# Designing a minibinder for a Paenibacillus oryzae transposase domain protein

Target, a transposase IS4-like domain-containing protein (possibly one domain of it): MNLLPLLIENRAEKNLAIRQTSCADKLHNIRSIKRDMKQYGEEAWTRFKRGRDSQEWCYKGLVERLGYKSRFKLLEELEDEVEEVFGPFIG

Starting binder, 66 residues: MSEDEIEKEKLRELWKKLDKKLEEADENDDEDAVEALELALVIIEAFFMDDIDYDEAEEKLKKILH

Computed backbone of the complex, before any changes:
């Protein structure tokens, strides 16, 4: 019985669980970037081959994509960290 | 425009196109398309996050989108 609810009675609940896992991974990554920026300033970006602009574009795009038709706590946390690191989404 | 900037611009435009197609596939309950499009988007995002290079991204995308 408990596995049947976890086997997802509808697609929206299954999709939410998958998106939360993706958010947790990226939240860990963006928090690592934030720590590096506090310690090294702009030198934090030198480890990224494609640079700050590509990271910013990708994180902001990911937040928008994961938020399509759904909002959840981990996504809001990721959005807040992305804004703290890169600035507001609409500039 | 450098080769790297051309590659970035190509994949940015593809990402935007696929994200719109994903929304359309979801609205039509096309589960096979949703799965393929999400995988393609993840691959493009991996390129921008430095997990894979352009040649690897193009190879994987070709298999998914063909």
């Amino acid at each position: 019985m408990n596995l049947l609810p976890l086997l997802i009675e509808n697609r929206a609940e299954k999709n939410l669980a998958i998106r939360q896992t993706s958010c947790a991974d990226k939240l860990h990554n963006i928090r690592s970037i934030k720590r590096d920026m506090k310690q090294y300033g702009e030198e934090a970006w030198t480890r990224f081959k494609r640079g700050r602009d590509s990271q910013e574009w990708c994180y902001k795009g990911l937040v928008e994509r994961l938020g399509y038709k759904s909002r959840f706590k981990l996504l809001e946390e990721l959005e807040d960290e992305v804004e703290e690191v890169f600035g507001p989404f609409i500039g | 425009m450098s080769e790297d900037e051309i590659e970035k611009e190509k994949l940015r435009e593809l990402w935007k196109k696929l994200d719109k197609k994903l929304e359309e596939a979801d609205e039509n309950d096309d589960e096979d398309a949703v799965e393929a499009l999400e995988l393609a988007l993840v691959i493009i995002e991996a390129f921008f996050m430095d997990d894979i290079d352009y040649d690897e991204a193009e190879e994987k995308l070709k298999k998914i989108l063909h």

The site is mostly helical and rich in basic side chains, including target R11, R19, K26 and R65. It also takes in the target's helical stretch from S54 to L62 and its loop residues F48, K49, R50, Y68 and K69. The binder faces it with helix 1, helix 2 and adjoining loops.

The structures and all effects on binding are a model's predictions, plausible but never measured. Each design makes one binder substitution in the best design so far.

## E23F

Q: What happens when E23, in binder helix 1, becomes phenylalanine?

A: The design comes out behind in the prediction. Both side chains rest against target Y68, so the ring gains no new partner. Meanwhile binder E27 loses its hydrogen bond to Y68, which may explain the setback. The starting design stays.

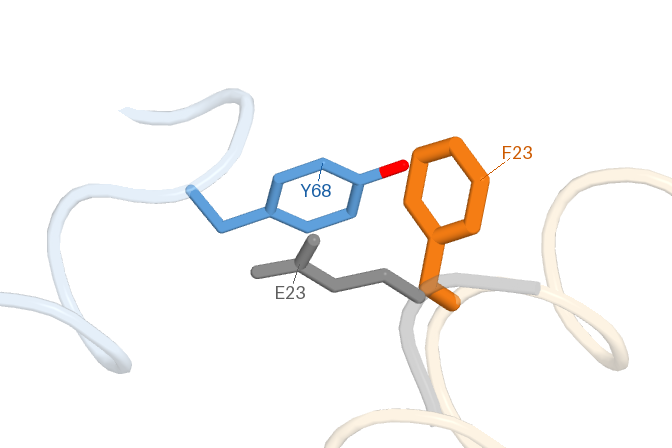
E23F beside target Y68, with the old side chain gray, the new one orange and target residues blue, as in all the close-ups. The close-ups each come from a single predicted structure, whose polar contacts are dashed; the text counts only contacts that most of the models share.

## W15Y

Q: How does tyrosine compare with W15 in binder helix 1?

A: The two are about level by the score. Tryptophan spans target W57, G61 and R65, whereas the smaller tyrosine reaches only W57. That remaining aromatic contact may be the part that matters most. W15 is retained.

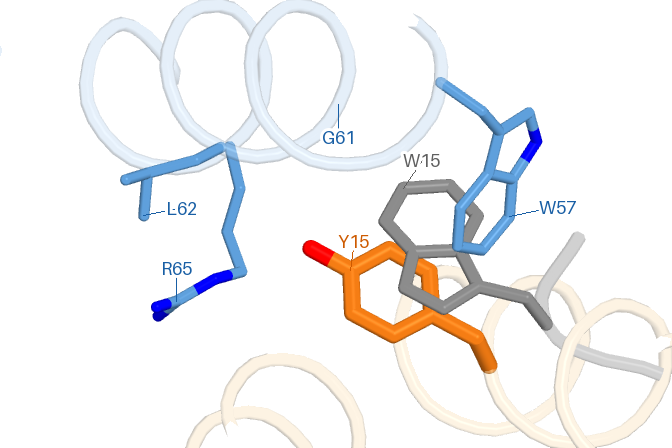
W15Y with target W57, G61, L62 and R65.

## E45L

Q: What does leucine do in place of E45 in binder helix 2?

A: It is predicted to destabilize the complex greatly. Glutamate lies against target C58 and forms a salt bridge with target R65. Leucine touches target W57, C58, G61 and L62, but cannot pair with a charge.

The binder also shifts. Its K8, D19 and D26 find polar partners in target S54, R65 and Y68 respectively, while its E23 and E27 lose Y68 and its M49 loses target Y59. The original salt bridge probably anchors the pose in a way that extra hydrophobic contact cannot. E45 stays.

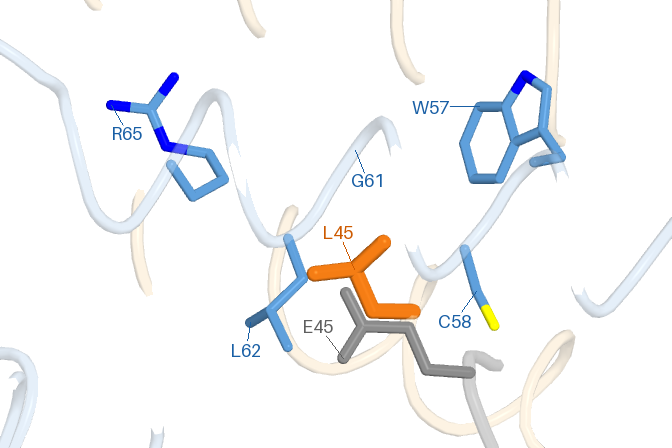
E45L with target W57, C58, G61, L62 and R65.

## R12K

Q: What follows from exchanging R12 for lysine in binder helix 1?

A: The design is superior by the score. Both residues are positive and both lie against target W57, so the contacts do not explain the gain. Lysine's slimmer tip may simply fit more easily beside the ring. R12K is carried forward in the best design so far.

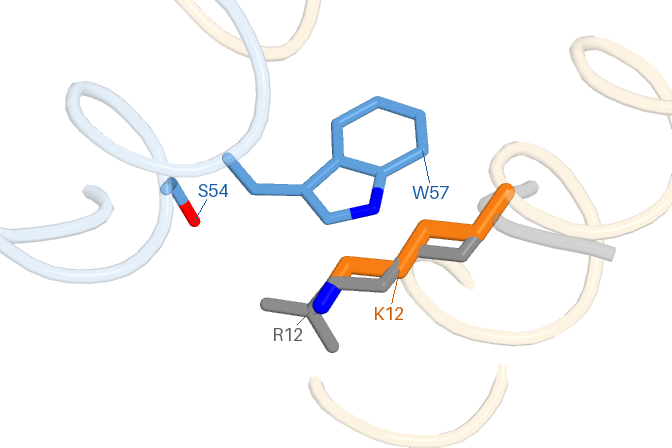
R12K with target S54 and W57.

## V42N

Q: How does asparagine fare at V42 in binder helix 2?

A: The prediction is essentially unchanged. Valine only grazes target R65, while asparagine hydrogen-bonds to it. The bond may merely repay the cost of taking polar groups out of water. V42 is kept.

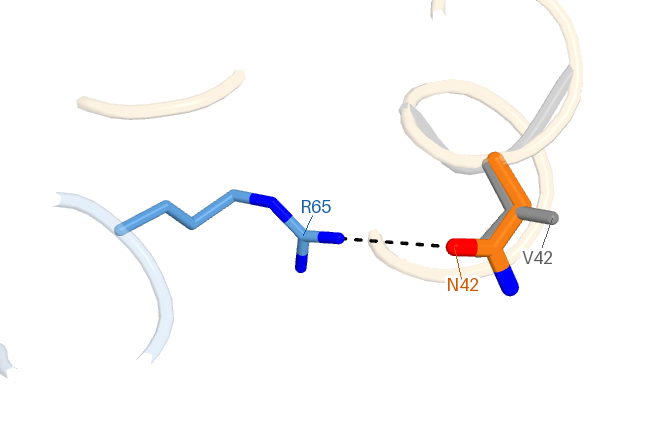
V42N beside target R65.

## E38D

Q: What is the effect of shortening E38, in binder helix 2, to aspartate?

A: The design roughly ties with the best design so far. Glutamate has only marginal contact with target R19 and R65, whereas aspartate forms a salt bridge with R65. Binder D26 also pairs with target K69, but binder E31 loses its bridge to target R11. These changes seem to cancel, and E38 remains.

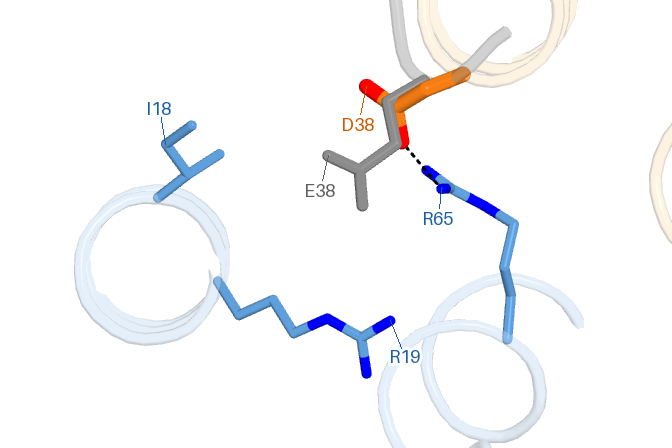
E38D with target I18, R19 and R65.

## K8L

Q: What happens when leucine replaces K8 in binder helix 1?

A: The design is inferior by the score. Lysine lies along target R50 and hydrogen-bonds to its backbone. Leucine keeps the packing but has no side-chain donor, a likely reason for the decline.

Binder E45, F48 and D50 also lose contact with target C58, S54 and F48 respectively. New salt bridges, from binder D26 to target K69 and from binder D32 and E35 to target R11, do not compensate. K8 stays.

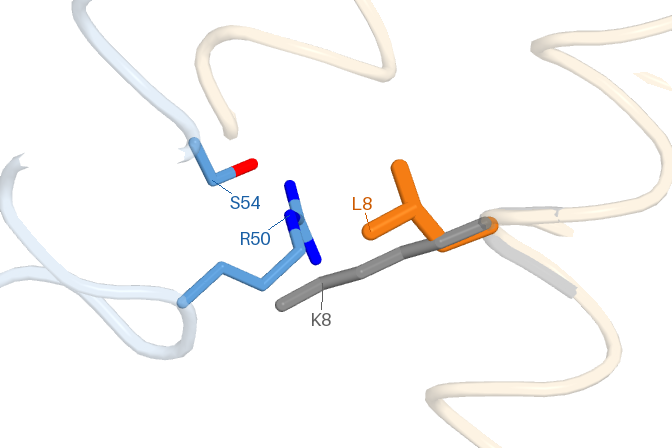
K8L with target R50 and S54, the old binder laid onto the new pose.

## E23R

Q: What does reversing the charge of binder E23 do?

A: It makes little difference in the prediction. Arginine leans on target Y68 as glutamate does, and binder F48 slips off target S54. Unlike phenylalanine, arginine preserves the hydrogen bond from binder E27 to Y68, suggesting that a flexible polar chain of either charge suits this spot. E23 is retained.

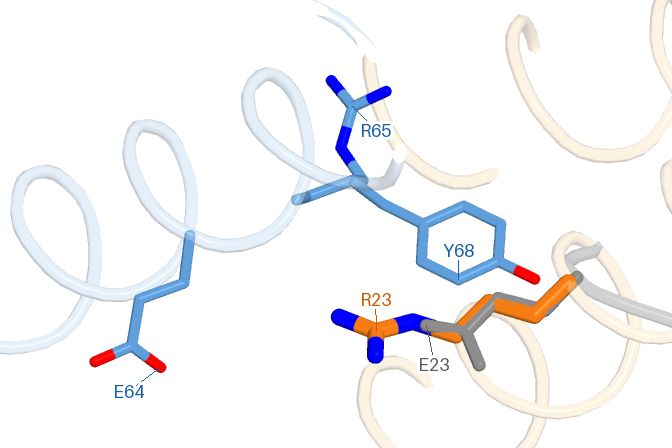
E23R with target E64, R65 and Y68.

## E38K

Q: How does lysine compare with E38 in binder helix 2?

A: It comes out behind in the prediction. Glutamate sits at the edge of contact with target R19 and R65, while lysine only brushes target N15. Binder D26 gains a salt bridge to target K69, to no net benefit. Since aspartate is tolerated here, the likely problem is a positive charge near the arginines. E38 stays.

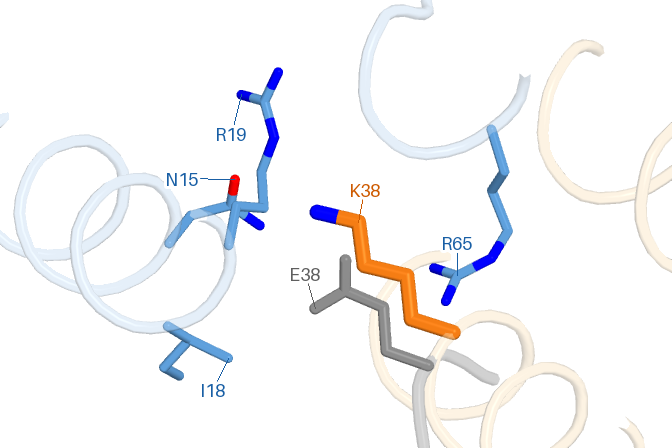
E38K with target N15, I18, R19 and R65.

## M49L

Q: What does leucine do in place of M49, at the end of binder helix 2?

A: It is predicted to stabilize the complex. Leucine keeps methionine's packing against target K26, C58 and Y59, and adds both packing and a backbone hydrogen bond with target Q55. Next door, binder F48 trades its packing on target S54 for a backbone hydrogen bond to it.

The branched, less flexible side chain may seat the helix end more snugly. The best design so far now carries R12K + M49L.

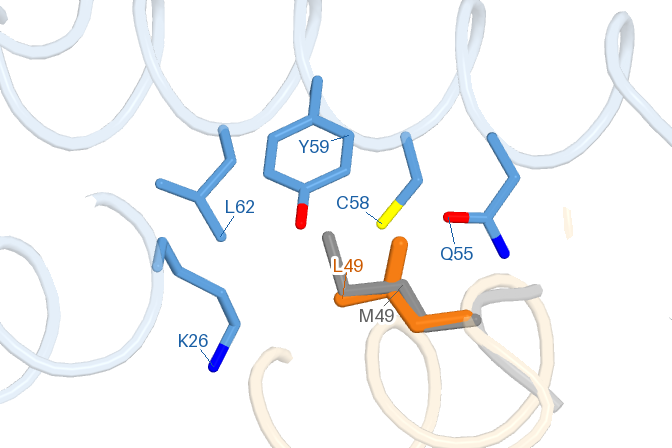
M49L with target K26, Q55, C58, Y59 and L62.

## V42N with L49 in place

Q: How does asparagine at binder position 42 fare on the R12K + M49L background?

A: Again the score hardly moves. A hydrogen bond to target R65 replaces valine's faint contact. Binder D19 now touches R65 too, but binder E38 loses a salt bridge it has in this background with target R19. The extra bond brings no clear gain in either setting, so V42 remains.

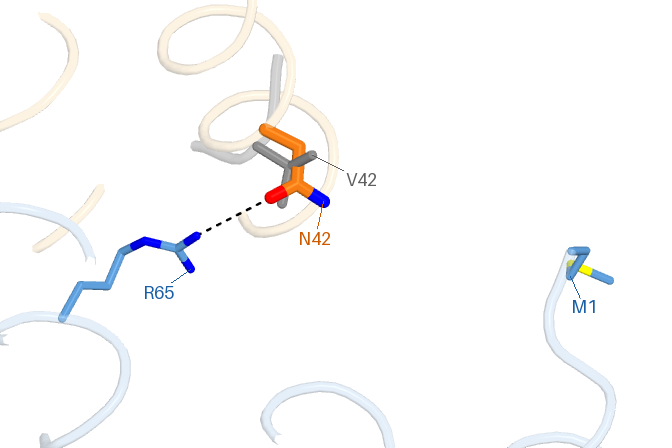
V42N with target M1 and R65.

## F48H

Q: What happens when F48, in binder helix 2, becomes histidine?

A: The design is inferior by the score. Histidine keeps the packing on target W57 and C58 and the backbone hydrogen bonds to target S54 and Q55. Farther off, binder E27 loses its hydrogen bond to target Y68 and its salt bridge to target K69. A smaller, more polar ring probably suits the hydrophobic patch less well, though the local contacts show no difference. Binder F48 stays.

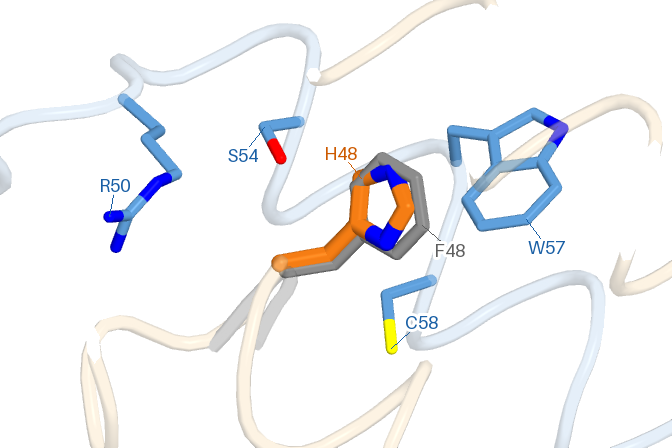
Binder F48H with target R50, S54, W57 and C58.

## F47Y

Q: What does adding a hydroxyl to F47, in binder helix 2, do?

A: The predicted effect is neutral. Either ring lies against target R50, and the backbone hydrogen bond to that residue persists. The hydroxyl finds no target partner, consistent with the unchanged outcome. F47 is kept.

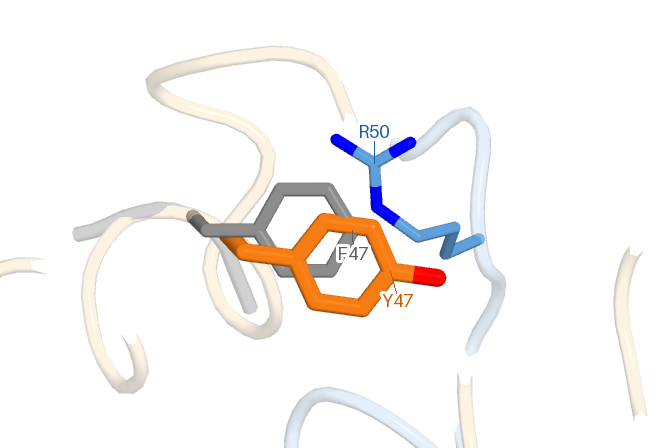
F47Y beside target R50.

## D19V

Q: How does valine compare with D19 in binder helix 1?

A: It finishes about even in the prediction. Aspartate scarcely reaches target R65, while valine packs against it. Binder E38, however, loses its salt bridge to target R19, which may offset the new contact. Binder D19 remains.

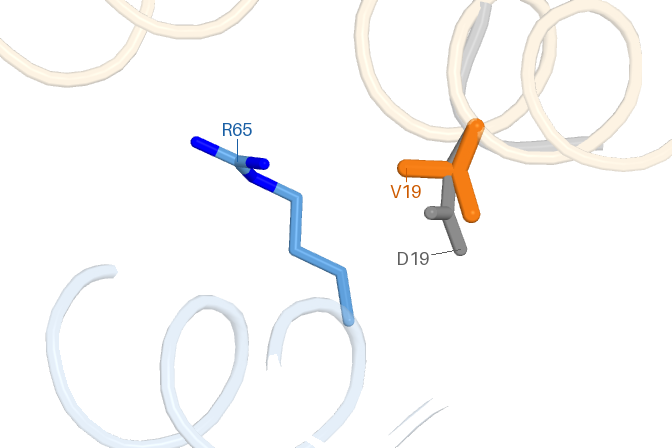
D19V beside target R65.

## D29L

Q: What follows when D29, in the loop between binder helices 1 and 2, becomes leucine?

A: The design is on a par with the best design so far by the score. Aspartate forms a salt bridge with target R11, and leucine has no lasting target contact. This peripheral bridge appears dispensable, perhaps because other binder acids lie near R11. D29 is retained.

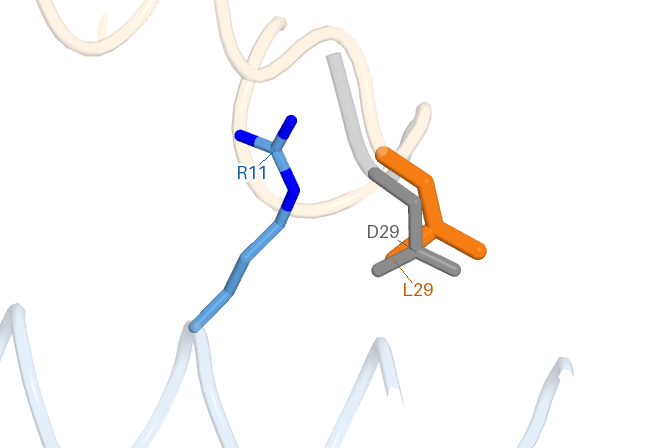
D29L beside target R11.

## F48Q

Q: What does glutamine do in place of binder F48?

A: It comes out far behind in the prediction. Glutamine still touches target W57 and C58, but the backbone hydrogen bonds to target S54 and Q55 disappear. New salt bridges, from binder K8 to target D53 and binder D26 to target K69, do not make up for this.

The order of phenylalanine, then histidine, then glutamine suggests that a ring helps hold the backbone in place, and that a hydrophobic ring fits best. Binder F48 stays.

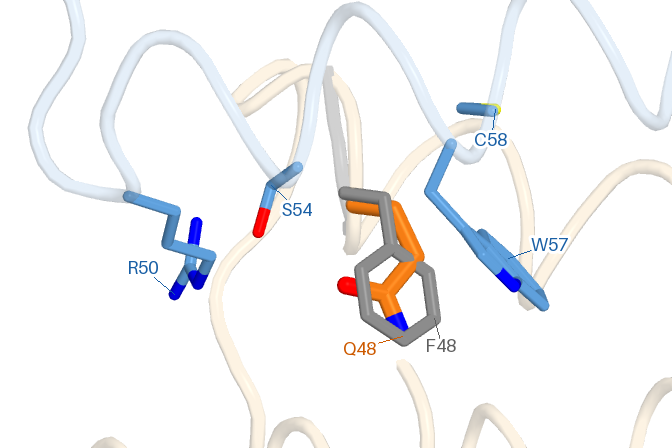
Binder F48Q with target R50, S54, W57 and C58.

## L41W

Q: What happens when L41, in binder helix 2, grows to tryptophan?

A: The substitution is predicted to destabilize the complex severely. Both residues pack against target R65, but contacts change across the interface. Binder E27 loses its bonds to target Y68 and K69, and binder L49 loses its backbone hydrogen bond to target Q55.

Binder D4 and D26 gain salt bridges with target R50 and K69 respectively, and binder L22 meets target Y68. The bulky ring probably disturbs the fit at both ends of the site. L41 is kept.

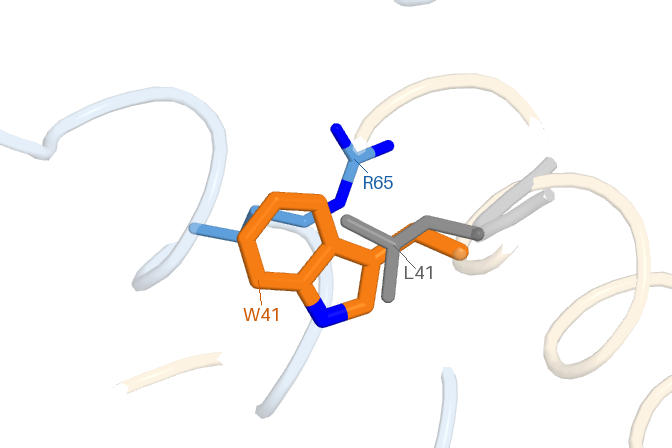
L41W beside target R65.

## The final design

The best design overall is R12K + M49L. It is superior to the start by the score, and its interface is predicted with confidence.

Final sequence: MSEDEIEKEKLKELWKKLDKKLEEADENDDEDAVEALELALVIIEAFFLDDIDYDEAEEKLKKILH

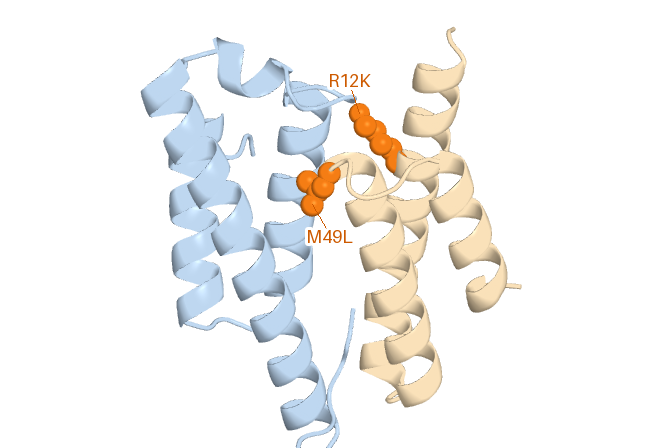
The final complex, with the target pale blue, the binder pale orange and the side chains of R12K + M49L as orange spheres.

## What this target wants from a binder

The predictions favor an interface centered on binder helix 2. They call for a hydrophobic ring at 48 against target W57 and C58, and leucine at 49 among target K26, Q55, C58 and Y59, with both backbones hydrogen-bonded to the target. Target R65 is best met by an acid at binder 45 and a moderately sized hydrophobic residue at 41.

In binder helix 1, the predictions favor lysine at 8, bonded to the backbone of target R50, and lysine over arginine at 12 beside target W57. Binder D50 and I52 also grip the target's R50 loop, and binder E27 holds target Y68 and K69, though none of these is itself substituted here.

There is more freedom elsewhere in the binder. Tyrosine serves at 15 or 47, either charge at 23 and either acid at 38, while the substitutions at 19, 29 and 42 change little.

The predictions argue most strongly against leucine at binder 45, glutamine at 48 and tryptophan at 41. They also disfavor histidine at 48, leucine at 8, phenylalanine at 23 and lysine at 38. In these models, new salt bridges around the rim do not compensate for a disturbed center.